Nanobody designs against Bacillaceae ComFB

The target was the competence protein ComFB from Bacillaceae, or possibly one domain of it. The site was a mostly helical surface where nonpolar side chains lay among polar and charged ones.

Target sequence: MIVNAMERIMKDLLDEYQNRLQLTCTCNECLDDILALTLNKTEPRYVTKEEKIMFIKAEFVDKQEMTSLLVKLAECAKIVSDRPLCQKQQKRNDSNHLSYL

Starting nanobody (VHH) sequence: QVQLQESGGGLVQAGGSLRLSCAASGHTSLIKMVGWFRQAPGKEREFVGAIVIILDVASYADSVKDRFTISRDNAKNTVYLEMNNLKPEDTAVYYCAATLELSSEFARAEVYAYWGQGTQVTVSS

Computed backbone of the complex, before any changes:
């Protein structure tokens, strides 16, 4: 079974930096929207064994590439925070058919 | 508009330390990233390091990693480059640069819209 290592890596970064991203909604739907947007801007890193994800993650330690991932995450977090599409927010936003996904 | 002014350059012996300052004025609350670049005579300008303001995260070129540190003082609108264990190959004019937009290409000079005039750092052997 193949897995994109970046899914786990990006979820871990979102969890770690969540408080710095000034999110307006932290429900699972909004967090998943942020992850999906960010992953669509990120080169995938497929592995055939889940234990290899740690080796991919180690490639980013102390590198400019980690900061680049965080910047992309921050950009996508702003997109979702400016216009949440989750059900909790849809009572206040009649334009729910517009989607950034 | 943003204006940047570097200071703190000078002559130092190899193994020594300097701290450069990048003082920002104007619409400083709009700055998203501050970068440090350097240019030695006859060489291309090269990336030294950058700080992403909202994340409070800094990243560095491999040649200066573990020797240089970027920090900031929000009250003074100033970003610092602390340079330790300086080597003669660190001799260059050092520039700070700023952009009002986040970019994952923070190591590329073309991303930065605002530049200081530079400060000379000379490391004698």
């Amino acid at each position: 079974m193949i897995v994109n290592a970046m899914e786990r890596i990006m979820k871990d970064l979102l969890d770690e930096y969540q408080n710095r991203l000034q999110l307006t909604c932290t429900c699972n739907e909004c967090l998943d929207d942020i992850l999906a947007l960010t992953l669509n801007k990120t080169e995938p890193r497929y592995v055939t064994k889940e234990e290899k994800i740690m080796f991919i993650k180690a490639e980013f330690v102390d590198k400019q590439e980690m900061t680049s991932l965080l910047v992309k995450l921050a950009e996508c977090a702003k997109i979702v925070s400016d216009r949440p599409l989750c059900q909790k927010q849809q009572k206040r936003n009649d334009s729910n058919h517009l989607s950034y996904l | 508009q943003v204006q940047l002014q570097e200071s703190g350059g000078g002559l130092v012996q190899a193994g020594g330390s300097l701290r450069l300052s990048c003082a920002a004025s104007g619409h400083t609350s709009l700055i998203k990233m501050v970068g440090w670049f350097r240019q030695a005579p006859g060489k291309e300008r090269e990336f030294v390091g950058a700080i992403v303001i909202i994340l409070d995260v800094a990243s560095y070129a491999d040649s200066v990693k573990d020797r240089f540190t970027i920090s900031r003082d929000n009250a003074k609108n100033t970003v610092y480059l602390e340079m330790n264990n300086l080597k003669p190959e660190d001799t260059a004019v050092y520039y700070c640069a700023a952009t009002l937009e986040l970019s994952s290409e923070f190591a590329r000079a073309e991303v930065y819209a605002y530049w200081g005039q530079g400060t000379q750092v000379t490391v004698s052997s």

Numbering runs sequentially along each chain, not by an antibody scheme. All structures and outcomes here were computed predictions, not laboratory measurements.

At the start, the binder's CDR2 loop placed Val52 against target Val71, Leu55 against Leu70 and Val71, Val57 against Tyr17 and Leu70, and Ser59 against Thr67. In CDR3, Ser104 met target Ser68 and Lys72, while Phe106 lay across Gln64, Thr67 and Ser68. Each design was built on the current lead and compared with it.

The first design, p.Ile54Gln in CDR2, was a predicted improvement on the starting nanobody. Isoleucine had only grazed target Arg20 and Gln22. Glutamine packed against Gln22 and hydrogen-bonded to the Arg20 backbone, so its amide probably suited this polar edge of the site. Binder Tyr60 also gained a backbone hydrogen bond to target Gln64. This design became the current lead.

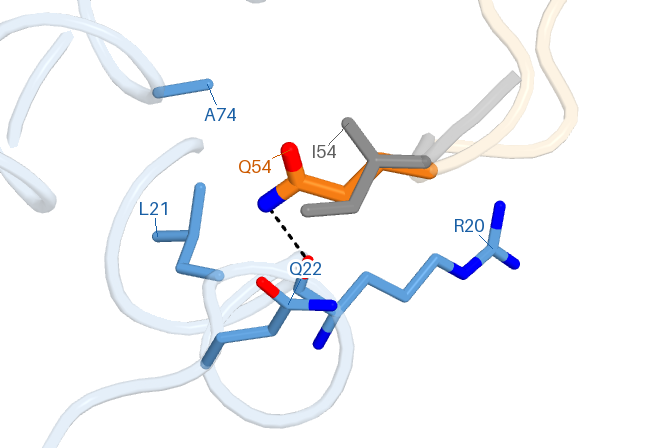
Replacement p.Ile54Gln near target Arg20, Leu21 and Gln22, with the old side chain gray, the new one orange and target residues blue. Here and below, any dashes link polar atoms that lie close in one sampled model; some don't hold up in repeat predictions, and the text doesn't count them.

Predicted binding by the p.Leu55Ile variant trailed far behind that of the current lead. Leucine had rested on target Leu70, Val71 and Ala74, with a backbone hydrogen bond to Arg20. The isoleucine variant could not be placed reliably. The two side chains are similarly hydrophobic, but isoleucine branches closer to the backbone, which suggested that shape mattered here.

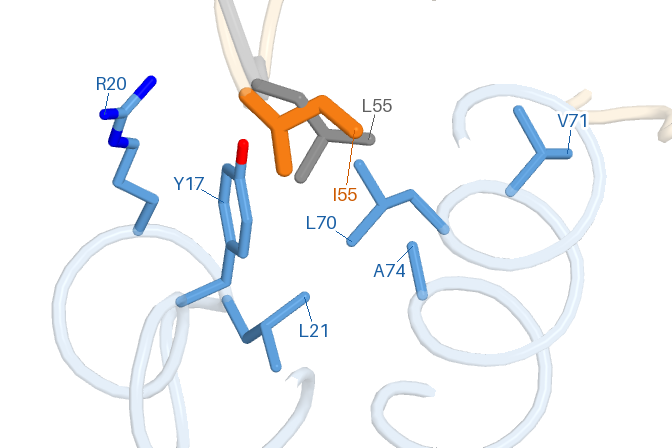
Replacement p.Leu55Ile among target Arg20, Leu70, Val71 and Ala74.

In predicted binding, the CDR3 variant p.Ser104Glu was impaired. Serine had fitted against target Ser68, Val71 and Lys72. Glutamate formed a salt bridge with Lys72, but gave up Ser68 and came close to the negatively charged Glu75. Repulsion and lost packing may have outweighed the new ion pair.

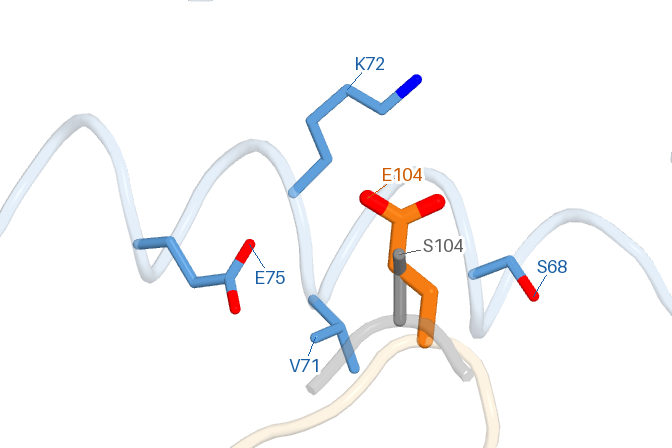
Replacement p.Ser104Glu beside target Ser68, Lys72 and Glu75.

Once p.Val52Phe, p.Leu55Glu and p.Ser103Tyr were in the sequence, expected affinity was far lower. No dependable binding mode emerged. Binder Val52 and Leu55 had both leaned on target Val71, whereas Ser103 had hardly reached the target. A charge on that nonpolar patch was a plausible cause, as was crowding by the new rings, but the effects could not be separated.

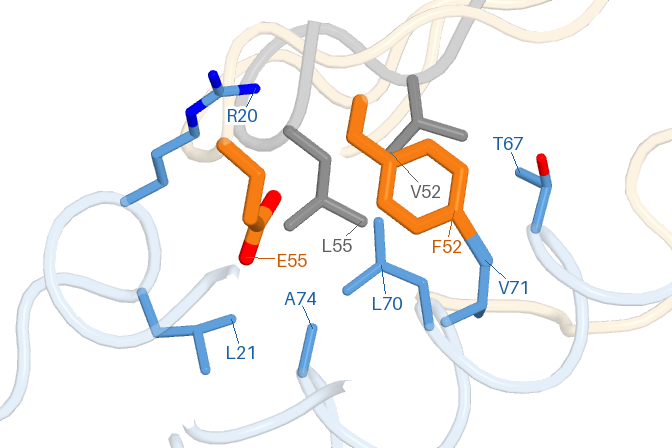
Replacements p.Leu55Glu and p.Val52Phe near target Leu70, Val71 and Ala74.

For p.Leu102Pro in CDR3, the computed verdict was a large loss. Leucine had packed against target Glu75, while proline merely brushed Val71, Ala74 and Glu75. Despite some new contacts elsewhere, binder Gln54 lost its hold on target Arg20 and Gln22, and binder Ser104 left Ser68. Proline's short reach and constrained backbone may have shifted how the nanobody sat.

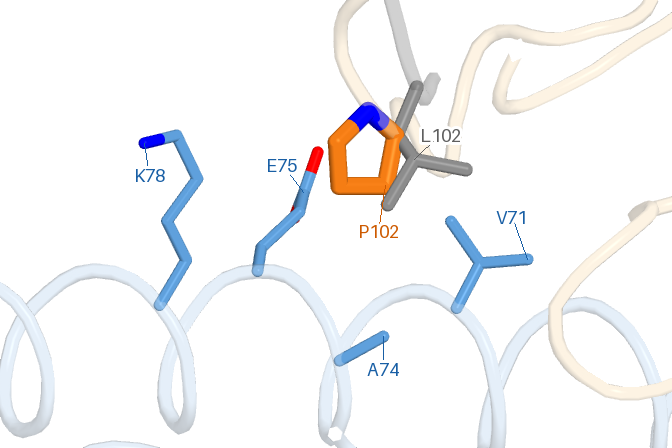
Replacement p.Leu102Pro facing target Val71, Ala74 and Glu75.

The design combining p.Ser103Ala, p.Ser104Phe and p.Phe106Glu was a steep predicted regression from the current lead. Its position on the target was uncertain. It put a bulky ring where binder Ser104 had fitted closely, and a charge where Phe106 had covered target Gln64, Thr67 and Ser68. Either could have disrupted CDR3 packing, but no replacement could be singled out.

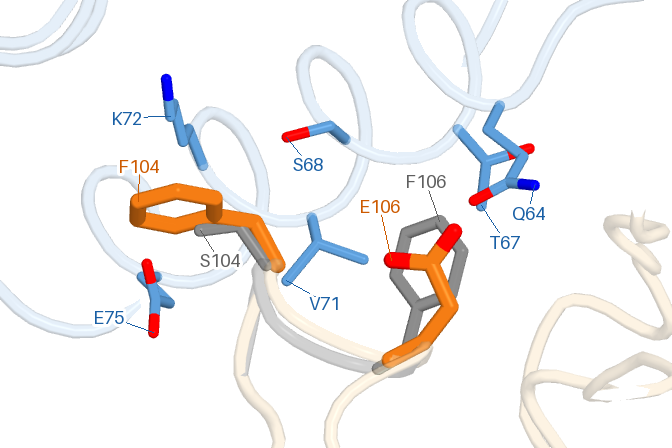
Replacements p.Ser104Phe and p.Phe106Glu, overlaid on the current lead's pose, near target Gln64, Thr67, Ser68 and Lys72.

Modelled binding by the variant with p.Leu55Asn, p.Ser59Val and p.Ser104Thr fell well short of the current lead's. Again, no trustworthy complex resulted. Asparagine offered a polar amide to the nonpolar patch around target Leu70, while valine and threonine added branching beside Thr67 and Ser68, respectively. Losing binder Leu55 fitted the earlier results, although the other replacements may have contributed.

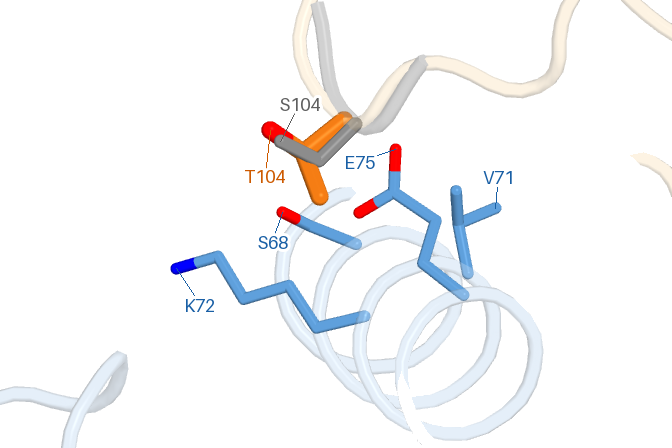
Replacement p.Ser104Thr, overlaid on the current lead's pose, beside target Ser68, Val71 and Lys72.

As for p.Leu55Trp, predicted binding was severely impaired. Tryptophan kept leucine's contacts with target Leu70 and Ala74, hydrogen-bonded to the Arg20 backbone and spread onto Tyr17 and Leu21, but it left Val71. Its binder neighbours Val52, Gln54 and Val57 lost packing against target Val71, Gln22 and Thr67, respectively. The large ring seemed to win its contacts at the expense of the surrounding loop, another sign that this spot favored leucine's shape.

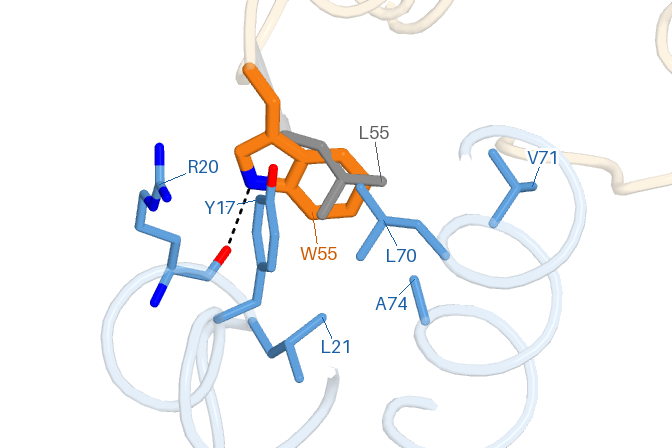
Replacement p.Leu55Trp among target Tyr17, Arg20, Leu21 and Leu70.

With p.Ser59Thr in CDR2, expected affinity was higher. Both serine and threonine packed against target Thr67, so the contacts did not explain the gain. Threonine's extra methyl group may have filled the space better while preserving the hydroxyl. This design, which retained Gln54, became the current lead.

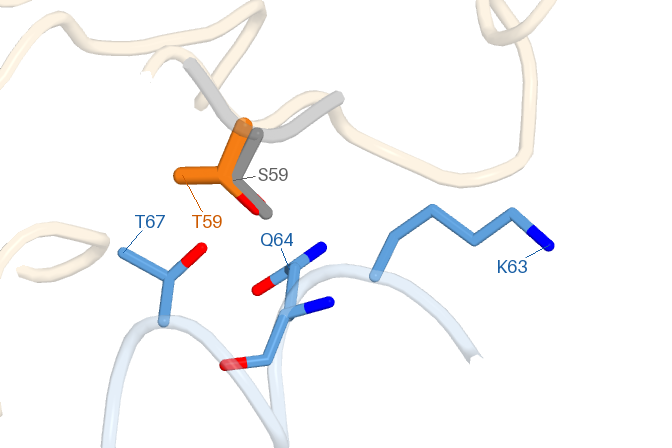
Replacement p.Ser59Thr beside target Lys63, Gln64 and Thr67.

The computed verdict on p.Gln54Met, p.Leu102Glu and p.Phe106Tyr together was a heavy loss. Methionine kept glutamine's contact with target Gln22 but not its hydrogen bond to Arg20. Glutamate lost leucine's packing, by then against target Ala74, and brought a negative charge toward Glu75. Tyrosine hydrogen-bonded to the target Ser68 backbone but lost phenylalanine's contact with Gln64, from which binder Phe47 also withdrew. Any of these changes might have been costly.

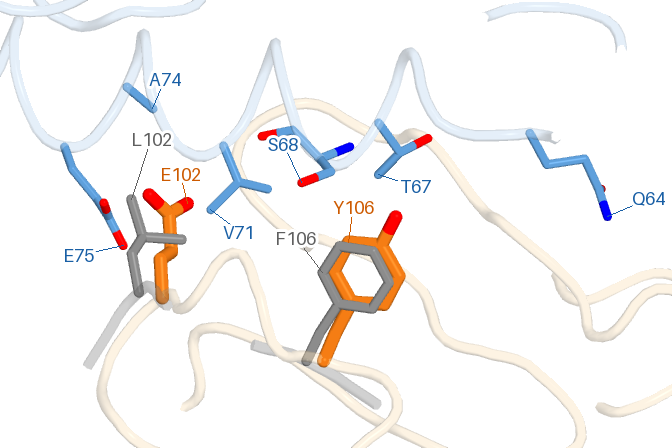
Replacements p.Phe106Tyr and p.Leu102Glu near target Gln64, Ser68, Ala74 and Glu75.

The design carrying p.Leu102Asp, p.Ser103Tyr and p.Phe106Tyr was a major predicted regression from the current lead. Aspartate lost the packing against target Ala74, and Tyr103 made as little contact as serine had. Tyr106 bonded to the target Ser68 backbone and reached Val71, but both it and binder Phe47 lost Gln64. This design and the previous one shared an acidic residue at 102 and tyrosine at 106, leaving both under suspicion.

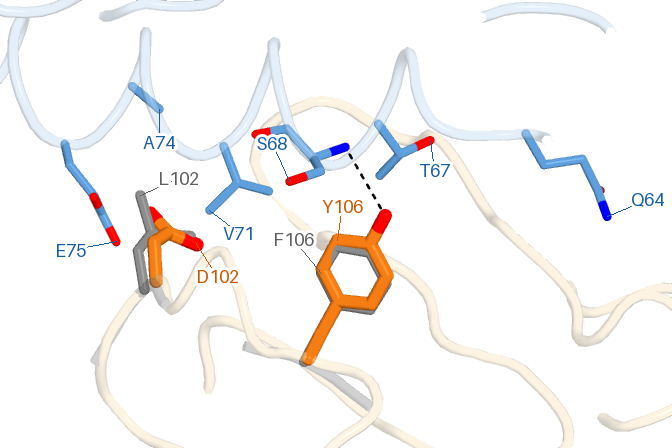
Replacements p.Phe106Tyr and p.Leu102Asp near target Thr67, Ser68, Val71 and Glu75.

Predicted binding by the CDR2 variant p.Asp56Glu resembled that of the current lead. Both acids only skimmed target Arg20, so the longer side chain apparently found no useful salt bridge. Binder Gln54 lost its packing against target Gln22 without evident cost. Asp56 was retained.

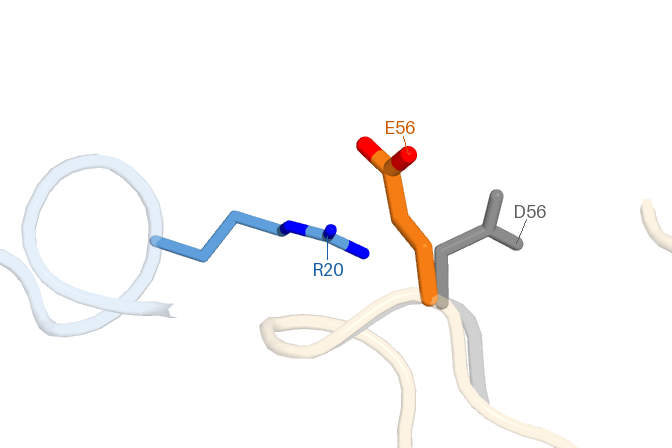
Replacement p.Asp56Glu near target Arg20.

In modelled binding, the p.Ser103Asp variant was essentially unchanged. Like serine, aspartate stayed at the fringe of target Val71 and Glu75, probably too loosely engaged for its charge to matter. Binder Leu55 gained packing against target Arg20, but the current lead stayed in place.

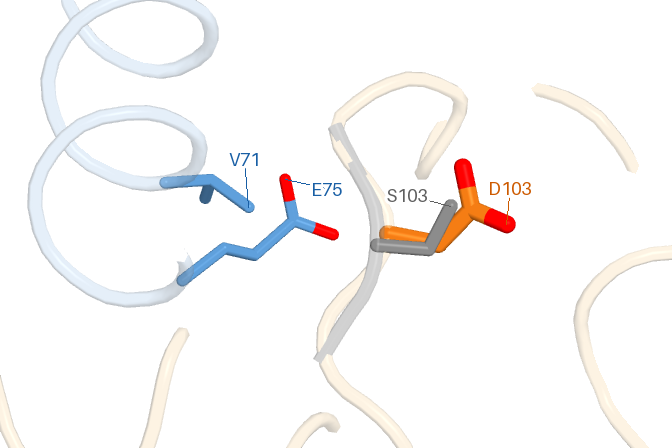
Replacement p.Ser103Asp near target Val71 and Glu75.

Once p.Gln54Ile, p.Leu102Tyr and p.Ser103Asp were introduced together, expected affinity was higher. Where Leu102 had packed against target Ala74, tyrosine covered Val71, Ala74 and Glu75. The restored Ile54 exchanged glutamine's contacts with target Arg20 and Gln22 for packing against Leu21, and Asp103 remained peripheral. In CDR1, binder Lys32 reached target Lys78 and Met33 reached Val71, which binder Val52 no longer touched. Broader coverage by the ring was a plausible explanation, especially as Asp103 alone had been neutral, but it could not be separated from the change at 54. This design became the current lead.

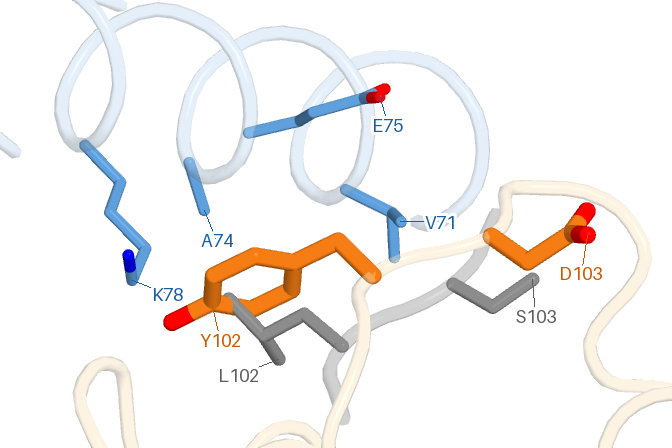
Replacements p.Leu102Tyr and p.Ser103Asp near target Val71, Ala74, Glu75 and Lys78.

For p.Ala58Thr in CDR2, the computed verdict was neutral. Alanine had made only glancing contact with target Lys63 and Thr67. The variant gained a backbone hydrogen bond to Lys63, but the larger side chain seemed to add little, and Ala58 was kept.

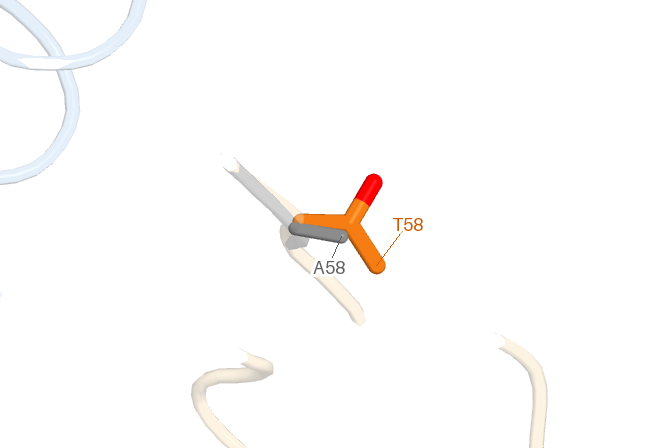
Replacement p.Ala58Thr, with no target residue close enough to be drawn.

The p.Tyr102Phe design brought no appreciable predicted change from the current lead. Phenylalanine preserved the packing against target Val71, Ala74 and Glu75 and also reached Lys78. This suggested that the ring mattered more than the hydroxyl. Tyr102 was retained.

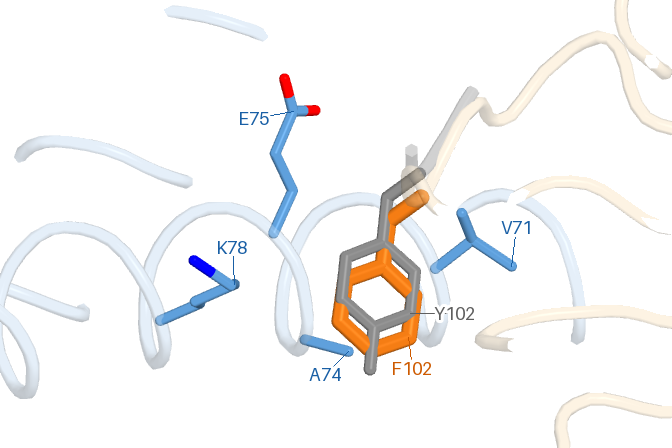
Replacement p.Tyr102Phe against target Val71, Ala74, Glu75 and Lys78.

The best design overall carried p.Ser59Thr, p.Leu102Tyr and p.Ser103Asp, with position 54 back at its original isoleucine. It was predicted to bind far better than the starting nanobody, and its interface was modelled with confidence.

Final sequence: QVQLQESGGGLVQAGGSLRLSCAASGHTSLIKMVGWFRQAPGKEREFVGAIVIILDVATYADSVKDRFTISRDNAKNTVYLEMNNLKPEDTAVYYCAATLEYDSEFARAEVYAYWGQGTQVTVSS

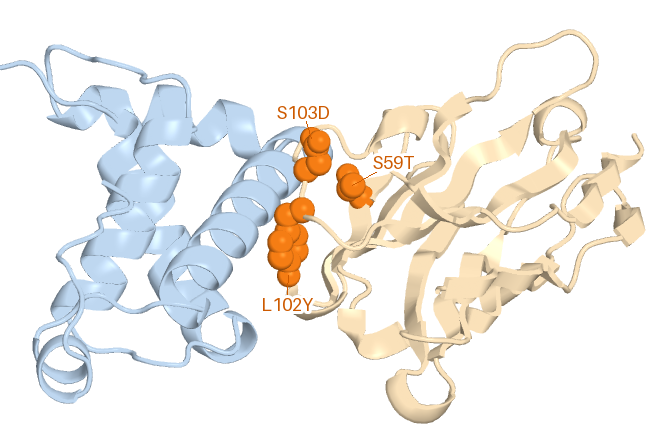
The whole final complex, with the target pale blue, the binder pale orange and side chains that differ from the start as orange spheres.

Taken together, the predictions favored a binder that covered the target's nonpolar helical patch with closely fitting side chains. Binder Leu55 was central, packing against target Tyr17, Arg20, Leu21 and Leu70 in the final complex, with Val57 alongside. Threonine was preferred to serine at binder position 59, against target Gln64 and Thr67. In CDR3, the favored arrangement was an aromatic ring at 102, either tyrosine or phenylalanine, over target Val71, Ala74 and Glu75; a small serine at 104, beside Ser68 and Lys72; and phenylalanine at 106, across Gln64, Thr67, Ser68 and Val71. Binder position 54 could use either glutamine's hydrogen bond or isoleucine's packing, depending on context, while 56, 58 and 103 tolerated the modest replacements tried singly.

The predictions argued against replacing binder Leu55, even with another hydrophobic residue, and against proline at 102 or glutamate at 104. Acids at 102 and replacements of Phe106 also looked unfavorable, though they appeared only in combinations. A new salt bridge or hydrogen bond tended not to pay when it came with lost packing or a like charge near target Glu75.